# Editing a nanobody against an iron(III) ABC transporter

The target is the ATP-binding protein of an iron(III) ABC transporter.

Target sequence: MYQLNNIKVVRDERTILDIDELTIDPTALTVVLGHNGSGKSTLVNLLANQFSPEEGEVSLNQQRLSTLNSKKFAQKVAFLPQKLPEVAGLNVEELVRLGRYPWRGVLGRFNTEDAQIIDESMIKTGVETFRSTLADQLSGGERQRAWVAMLLAQQADILILDEPTSALDIHHQYQLMGLLSELNQQTKKGIIVILHDLNLTLRYATQIIALKGGKVAFKGEATHLLDDALLSDLYGTPITLIDHPIHNHKVAIVC

Starting nanobody, numbered sequentially like the target: QVQLQESGGGLVQAGGSLRLSCAASGSTSGIEMMGWYRQAPGKEREQVAGIDTDDNTRYADSVKGRFTISRDNDTVYLQMNSLKPEDTAVYYCAALYLGNPLSGMYLFYWGQGTQVTVSS

In silico complex, binder last:
């Protein structure tokens, strides 16, 4: 269970987050919603321990994040930032192997189990054929999937992803979200993700956290948030929900 | 942003010695391990030696007792003694970097490589 209490995050003397209390089920698939500038990326970076808040504290399973060393945190939480780091000189396999350092230490004492995990992670994300290709020679979508493979290789309890579908075509967007949903349902691995596409959200989210002006506007089960008025107000655009013709969920139409 | 600059490679007779050095520059406070890898023609790149911030070391079995890694701040050295023709390779300095000490996301940087050639 994530627990945020009295959180203030300040950047350039502006309050970006101001959250009195927020709990997040670390076993759910949670989508973070809000318009650009609402604090979504700041929230997921805070949960991923990328910085300490100016006020308040964040705990995971009753343990303050400030008391975890980087190795222990990385064994629990894997994070994909919005802007991918440069990976000069790494091929895809070497990039994915980075996920194993939290388990094997910085001197790189890898074994055959690590090789199997790396291989399976590349297969699940569809990048196995690029194994020996330099990561900086990949298309944006291929590079995104390679980084997701690194996250899978990390074998954390929780995956936090900041806009992971933005560089993917529609096929790979649904493939990635389908993979994450399957992981969540079959293994109770937690997923916390920022998405811009409401239809991906409506299809895959089990929990929603909506931000507005750095505050939690609403939180709850995705089925409770299937509301034309609430989504229209959040995004400032008329939105109508209709039934999906094949699957048991709603589809959003911008009016 | 870490830059690695190797030096000290070259041609040497079997049984001889070379000392490689690698200077790290840029945002070096996040470096958790520096080391040396090598790649011979037609082979995969292999770790030769590594040293962490507590001066713990690791060596490949093929170089134990012949090679010694050491560190002075952001510079790492590889003393290579009793060189054999099979040590011929491009040697790469490497750094494992922890971009955020709170969260444990590791990055890996390579130098450009330096050729070591051991003639019989």
């Amino acid at each position: 269970m994530y627990q945020l209490n009295n959180i203030k995050v300040v950047r350039d003397e502006r309050t970006i987050l101001d959250i009195d209390e927020l709990t997040i089920d670390p076993t759910a698939l949670t989508v973070v919603l809000g318009h650009n500038g609402s604090g979504k990326s700041t929230l997921v970076n805070l949960l991923a321990n990328q910085f300490s808040p100016e006020e308040g504290e964040v705990s995971l399973n009753q343990q303050r994040l400030s008391t975890l060393n980087s190795k222990k945190f990385a064994q629990k939480v894997a994070f994909l930032p919005q802007k991918l780091p440069e990976v000069a000189g790494l091929n895809v396999e070497e990039l994915v192997r980075l996920g194993r350092y939290p388990w094997r230490g910085v001197l790189g004492r890898f074994n055959t189990e690590d090789a199997q995990i790396i291989d399976e992670s590349m297969i699940k994300t569809g990048v196995e054929t690029f194994r020996s290709t330099l990561a900086d020679q990949l298309s944006g979508g291929e590079r995104q999937r390679a980084w997701v493979a690194m996250l899978l290789a990390q074998q954390a309890d929780i995956l936090i992803l900041d806009e992971p579908t933005s560089a993917l075509d529609i096929h790979h967007q649904y493939q990635l979200m389908g993979l994450l949903s399957e992981l969540n349902q079959q293994t109770k691995k937690g997923i916390i993700v920022i998405l811009h596409d409401l239809n991906l959200t409506l299809r895959y989210a089990t929990q929603i956290i909506a931000l507005k002006g750095g505050k939690v506007a609403f939180k709850g089960e995705a089925t409770h948030l299937l509301d034309d008025a609430l989504l229209s107000d959040l995004y400032g655009t008329p939105i109508t929900l209709i039934d999906h013709p094949i699957h048991n969920h709603k589809v959003a139409i911008v009016c | 942003q870490v830059q690695l600059q190797e030096s000290g490679g070259g041609l040497v007779q079997a049984g001889g010695s070379l000392r490689l050095s690698c200077a790290a520059s840029g945002s070096t406070s996040g470096i958790e391990m520096m080391g040396w890898y090598r790649q011979a023609p037609g082979k995969e790149r292999e770790q030769v030696a590594g040293i962490d911030t507590d001066d713990n070391t690791r060596y490949a079995d093929s170089v134990k007792g012949r090679f010694t890694i050491s560190r002075d701040n952001d510079t790492v050295y590889l003393q290579m003694n009793s060189l054999k023709p099979e040590d011929t390779a491009v040697y790469y300095c490497a750094a494992l970097y922890l971009g955020n000490p709170l969260s444990g996301m590791y990055l890996f940087y390579w130098g450009q490589g330096t050729q070591v050639t051991v003639s019989s």

All structures and binding changes here are computed predictions, not laboratory observations.

## L102F

The starting design is the first reference. Its CDR3 residue Leu102 rests against the target's Asn49 and Phe51, with a backbone hydrogen bond to Asn49. Could L102F weaken the interaction?

Prediction: Unlikely; it should strengthen it.

Phe102 contacts the target's Asn49, Ser70 and Phe73. The larger ring may cover enough surface to offset losing the backbone bond. This variant becomes the reference.

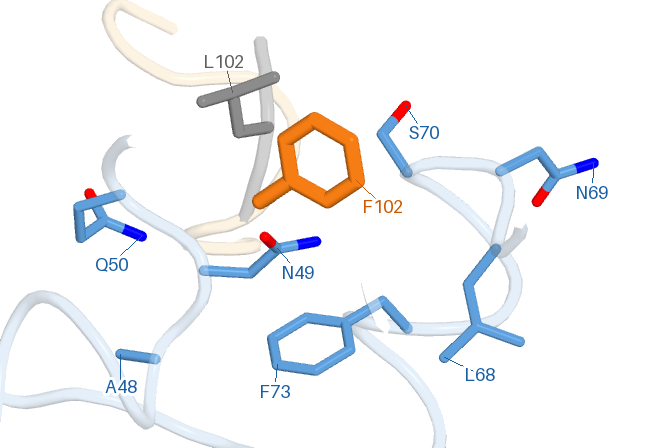
L102F near the target's Asn49, Ser70 and Phe73, with the old side chain gray, the new one orange and target residues blue. The close-ups each come from a single predicted structure, whose polar contacts are dashed; the text counts only contacts that most of the models share.

## G99L + F102R

In CDR3, Gly99 has no steady contact, while Phe102 lies against the target's Asn49, Ser70 and Phe73. Does G99L + F102R outperform the reference at binding?

Prediction: Yes, it outperforms.

Arg102 hydrogen-bonds to the target's Asn49 and Ser52 and leans on Phe51, while Leu99 grazes the target's Pro85. Arginine's reach and hydrogen-bond donors plausibly suit this polar loop, though neither edit is tested alone. Both carry forward.

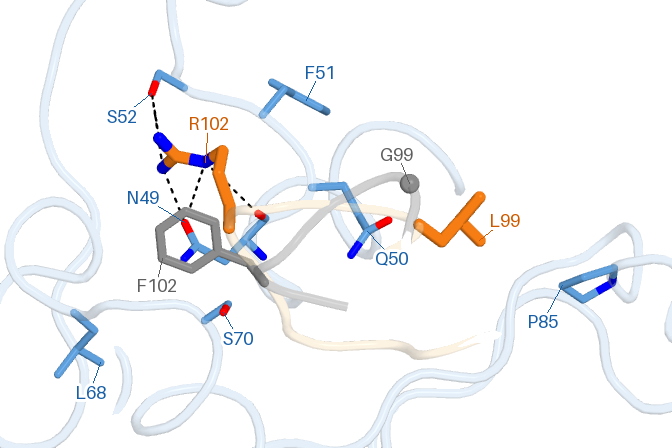
G99L + F102R with the target's Asn49, Phe51, Ser52 and Pro85.

## Y97K + F108M

Also in CDR3, Tyr97 makes no lasting contact, and Phe108 sits against the target's Leu90. Is Y97K + F108M a stronger or weaker binder than the reference?

Prediction: Stronger.

Met108 keeps the Leu90 contact, and Lys97 still has no steady partner. Framework Arg45 gains a hydrogen bond to the target's Gly89 backbone and recovers a salt bridge to Glu94, so the benefit may be indirect. This variant is the new reference.

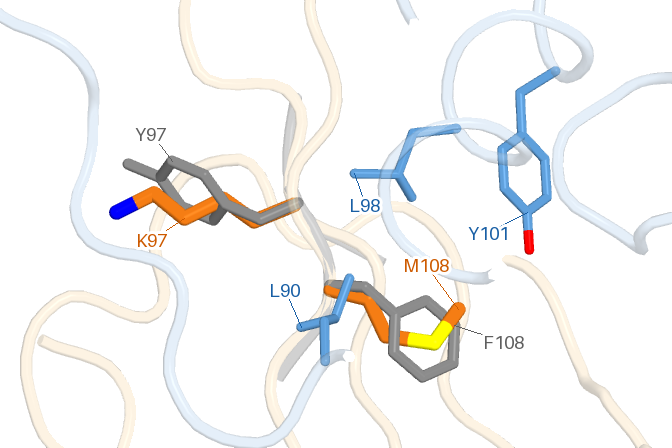
Y97K + F108M near the target's Leu90, Leu98 and Tyr101.

## S103D + L107I

The binder's Ser103 hydrogen-bonds to the target's Gln50 and touches Phe73. Its Leu107 skims the target's Pro85, Glu86, Val87, Leu98 and Trp147. Good or bad for binding: S103D + L107I?

Prediction: Neither good nor bad.

Asp103 keeps both of serine's contacts, and Ile107 settles against the target's Pro85. Each seems to do much the same job as before. The reference stays.

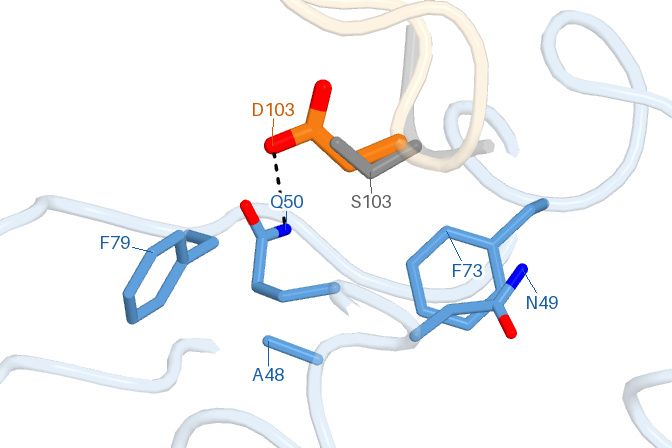
S103D beside the target's Gln50 and Phe73.

## L98F + N100H

The binder's Leu98 touches the target's Ser70, and its Asn100 hydrogen-bonds to both backbone and side chain of the target's Gln50. Does L98F + N100H bind less or more avidly than the reference?

Prediction: Less avidly.

Phe98 still reaches Ser70, but His100 only brushes Gln50. Losing asparagine's hydrogen bonds is a likely cost, and the edits are dropped.

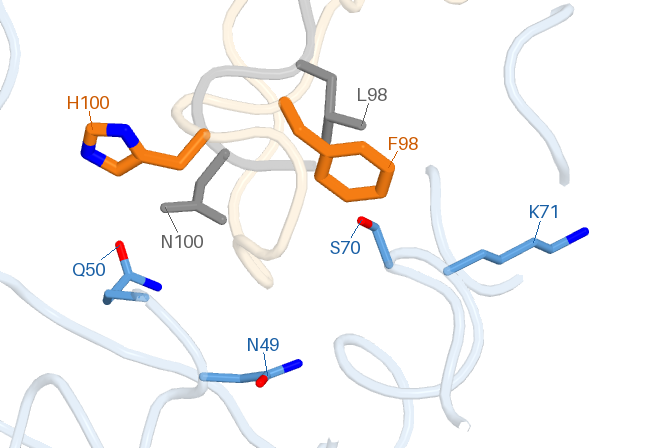
L98F + N100H near the target's Gln50 and Ser70.

## N100Q + G104W

Asn100 is bonded to the target's Gln50, while Gly104 lightly touches the target's Ser70, Ala74 and Pro102. Could N100Q + G104W weaken the interaction?

Prediction: Yes, it likely weakens it.

Trp104 hydrogen-bonds to the target's Ser70 and spreads across Lys71, Ala74, Tyr101 and Pro102. Gln100, one carbon longer than asparagine, loses Gln50. That loss may outweigh the added surface, or tryptophan may itself strain the loop. Neither edit is kept.

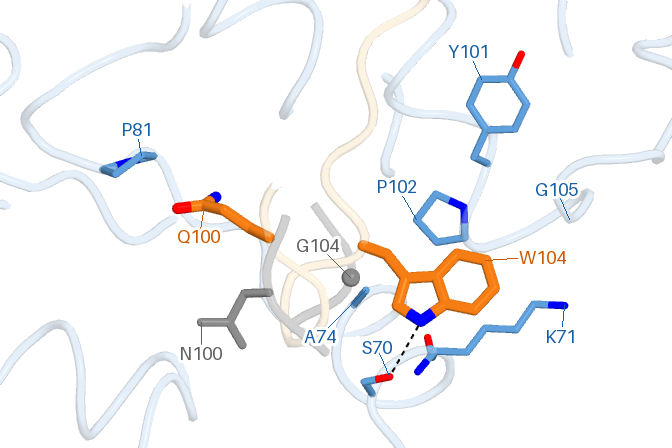
N100Q + G104W among the target's Ser70, Ala74, Pro81 and Tyr101.

## N56Y + L96I

Asn56 in CDR2 grazes the target's Leu107, and Leu96 in CDR3 nestles against the target's Tyr101 and Val106. Does N56Y + L96I outperform the reference at binding?

Prediction: No, it underperforms.

Both new residues keep the old partners, so their own contacts don't explain the decline. Framework Arg45 loses its bonds to the target's Gly89 and Glu94, perhaps reflecting a shifted fit. The reference stands.

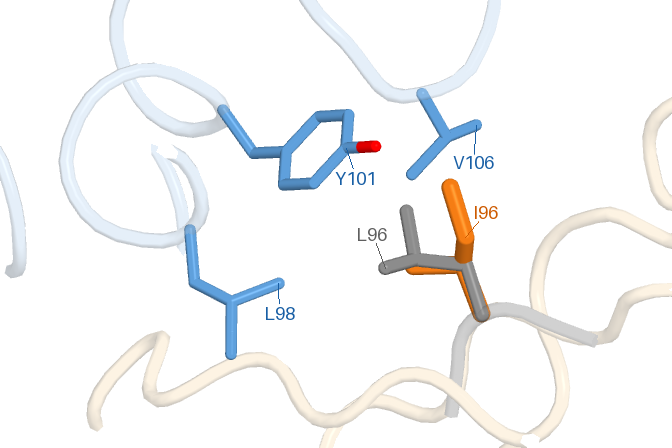
L96I beside the target's Tyr101 and Val106.

## L96T + Y106K

The binder's Leu96 and Tyr106 both press against the target's Tyr101 and Val106. Is L96T + Y106K a stronger or weaker binder than the reference?

Prediction: Much weaker.

The model cannot place this variant reliably. A small polar residue and a charged one probably make poor cover for this hydrophobic patch. Both edits are discarded.

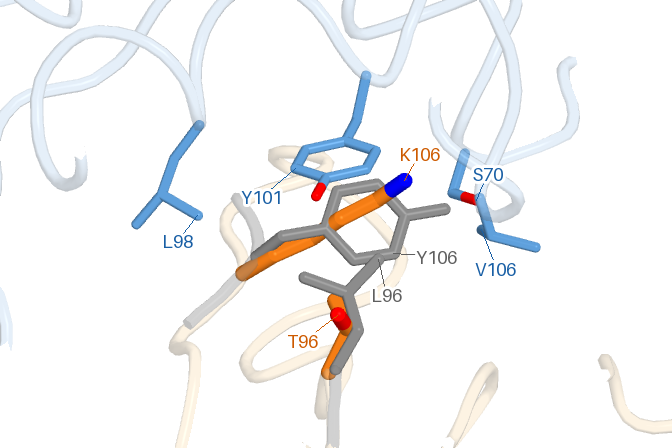
L96T + Y106K laid onto the earlier design's pose, near the target's Tyr101 and Val106.

## N56D

The binder's Asn56 makes only glancing contact with the target's Leu107. Good or bad for binding: N56D?

Prediction: Neither; it is about on par.

Asp56 touches Leu107 just as lightly. So peripheral a position apparently has room for a negative charge. The reference is unchanged.

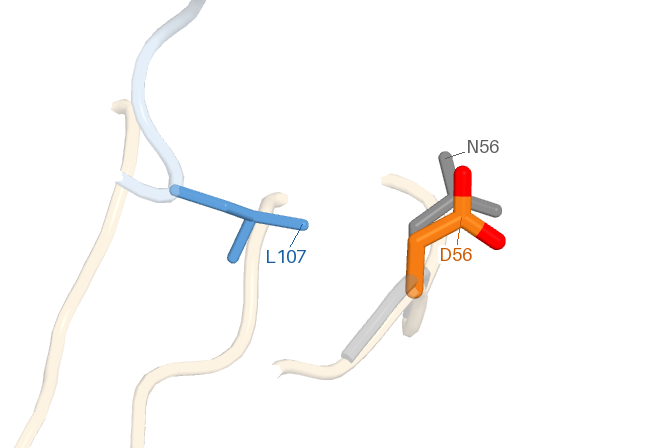
N56D next to the target's Leu107.

## L98I + N100R

The binder's Leu98 meets the target's Ser70, and Asn100 holds the target's Gln50 by backbone and side chain. Does L98I + N100R bind less or more avidly than the reference?

Prediction: Less avidly.

Ile98 has no steady contact. Arg100 keeps a hydrogen bond to Gln50 and reaches the target's Phe79 and Pro81, but gives up the bond to Gln50's backbone. Either loss could matter, and neither edit is kept.

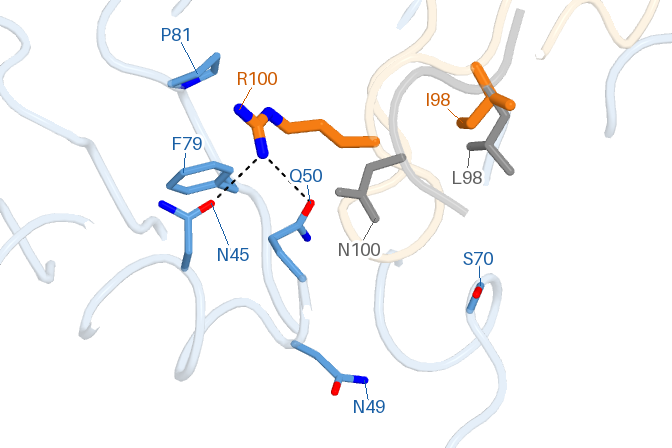
L98I + N100R with the target's Gln50, Ser70, Phe79 and Pro81.

## R102L + Y106V

The binder's Arg102 hydrogen-bonds to the target's Asn49 and Ser52, and its Tyr106 covers the target's Tyr101 and Val106. Could R102L + Y106V weaken the interaction?

Prediction: Yes, it likely weakens it greatly.

No dependable binding arrangement emerges. Leucine cannot make arginine's side-chain hydrogen bonds, but the starting design docks with Leu102, so suspicion also falls on losing the tyrosine ring. The reference holds.

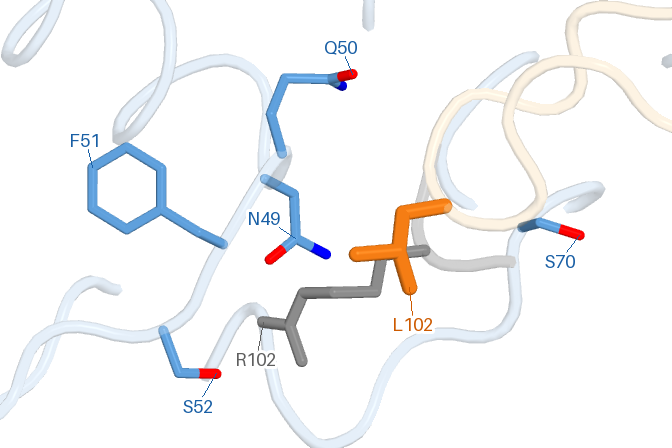
R102L near the target's Asn49, Phe51 and Ser52.

## L96I + L107D

The binder's Leu96 contacts the target's Tyr101 and Val106, and its Leu107 skims a largely nonpolar surface around the target's Pro85 and Val87. Does L96I + L107D outperform the reference at binding?

Prediction: No, it underperforms by a wide margin.

Ile96 keeps its partners, while Asp107 sits loosely by the target's Glu86, Val87, Leu90 and Leu98. The drop exceeds that of N56Y + L96I, suggesting that a carboxylate is unwelcome among greasy residues and a like charge. The edits are dropped.

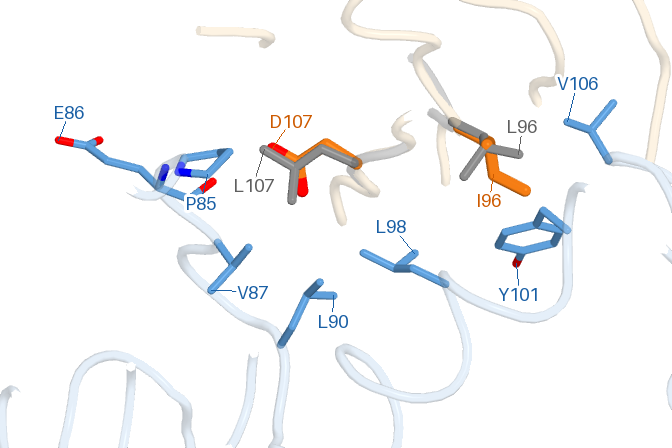
L96I + L107D among the target's Glu86, Val87, Tyr101 and Val106.

## N56Y + L96M

The binder's Asn56 brushes the target's Leu107, and Leu96 lies against the target's Tyr101 and Val106. Is N56Y + L96M a stronger or weaker binder than the reference?

Prediction: Much weaker.

The model finds no convincing placement. Since N56Y + L96I still docks, methionine is the likely cause of the further decline, perhaps because its long, unbranched shape fits poorly. The reference stays.

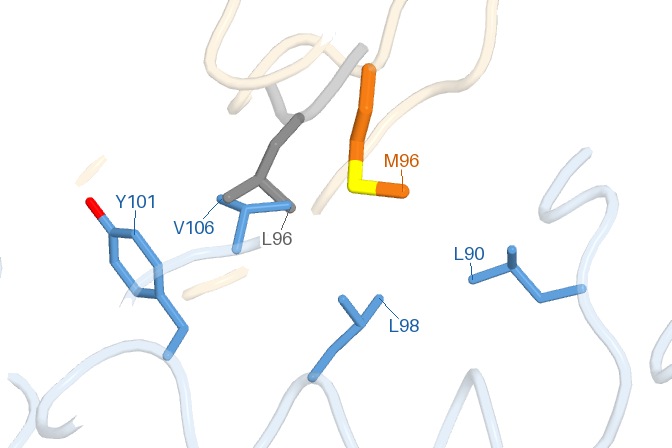
L96M near the target's Tyr101 and Val106.

## N100K

The binder's Asn100 hydrogen-bonds to the backbone and side chain of the target's Gln50. Good or bad for binding: N100K?

Prediction: Very bad.

Lys100 leaves Gln50 and lies against the target's Pro81. This lone edit supports what the paired ones suggest: asparagine's short amide seems to fit Gln50 in a way longer or bulkier side chains do not. It is not kept.

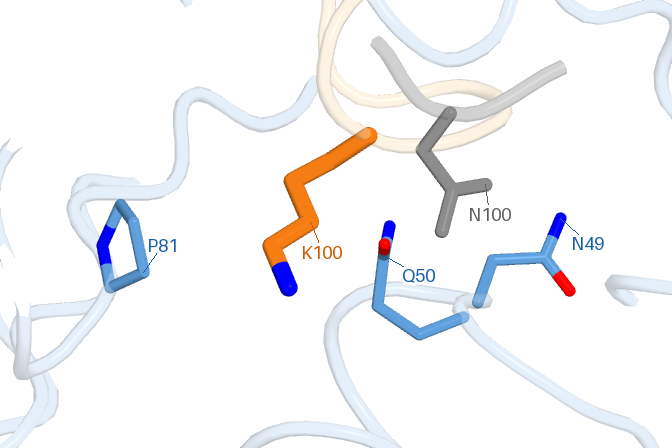
N100K with the target's Gln50 and Pro81.

## The resulting design

The best design carries Y97K + G99L + L102R + F108M, all in CDR3. It has a confidently modelled interface and is predicted to bind far better than the start.

Final sequence: QVQLQESGGGLVQAGGSLRLSCAASGSTSGIEMMGWYRQAPGKEREQVAGIDTDDNTRYADSVKGRFTISRDNDTVYLQMNSLKPEDTAVYYCAALKLLNPRSGMYLMYWGQGTQVTVSS

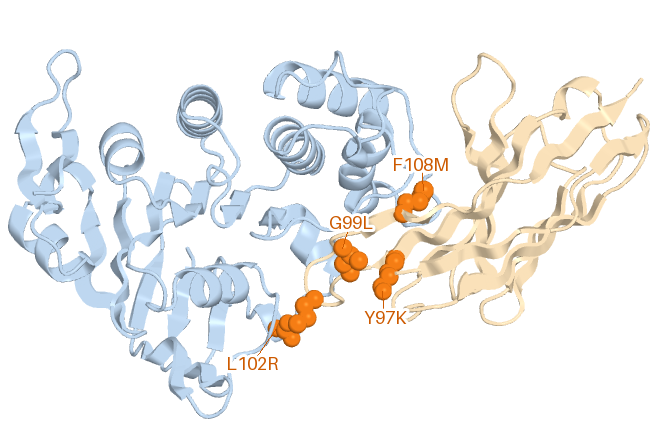
The final complex, with the target pale blue, the binder pale orange and side chains that differ from the start as orange spheres.

## What this target wants

At the target's polar loop from Asn49 to Ser52, the predictions favor hydrogen-bonding partners: Asn100 above all, Arg102, and serine or aspartate at binder position 103.

At the target's Tyr101 and Val106, they favor the binder's Leu96 and Tyr106, though these are only changed in paired edits. The binder's Met108 and Trp110 cover the target's Leu90, while its Arg45 pairs with the target's Glu94. Binder position 107 appears to suit leucine or isoleucine, and position 56 tolerates aspartate.

The predictions argue against replacing Asn100, reshaping Leu96, removing the ring of Tyr106 or putting a negative charge at binder position 107. Extra contact area, as with Trp104, does not guarantee better predicted binding.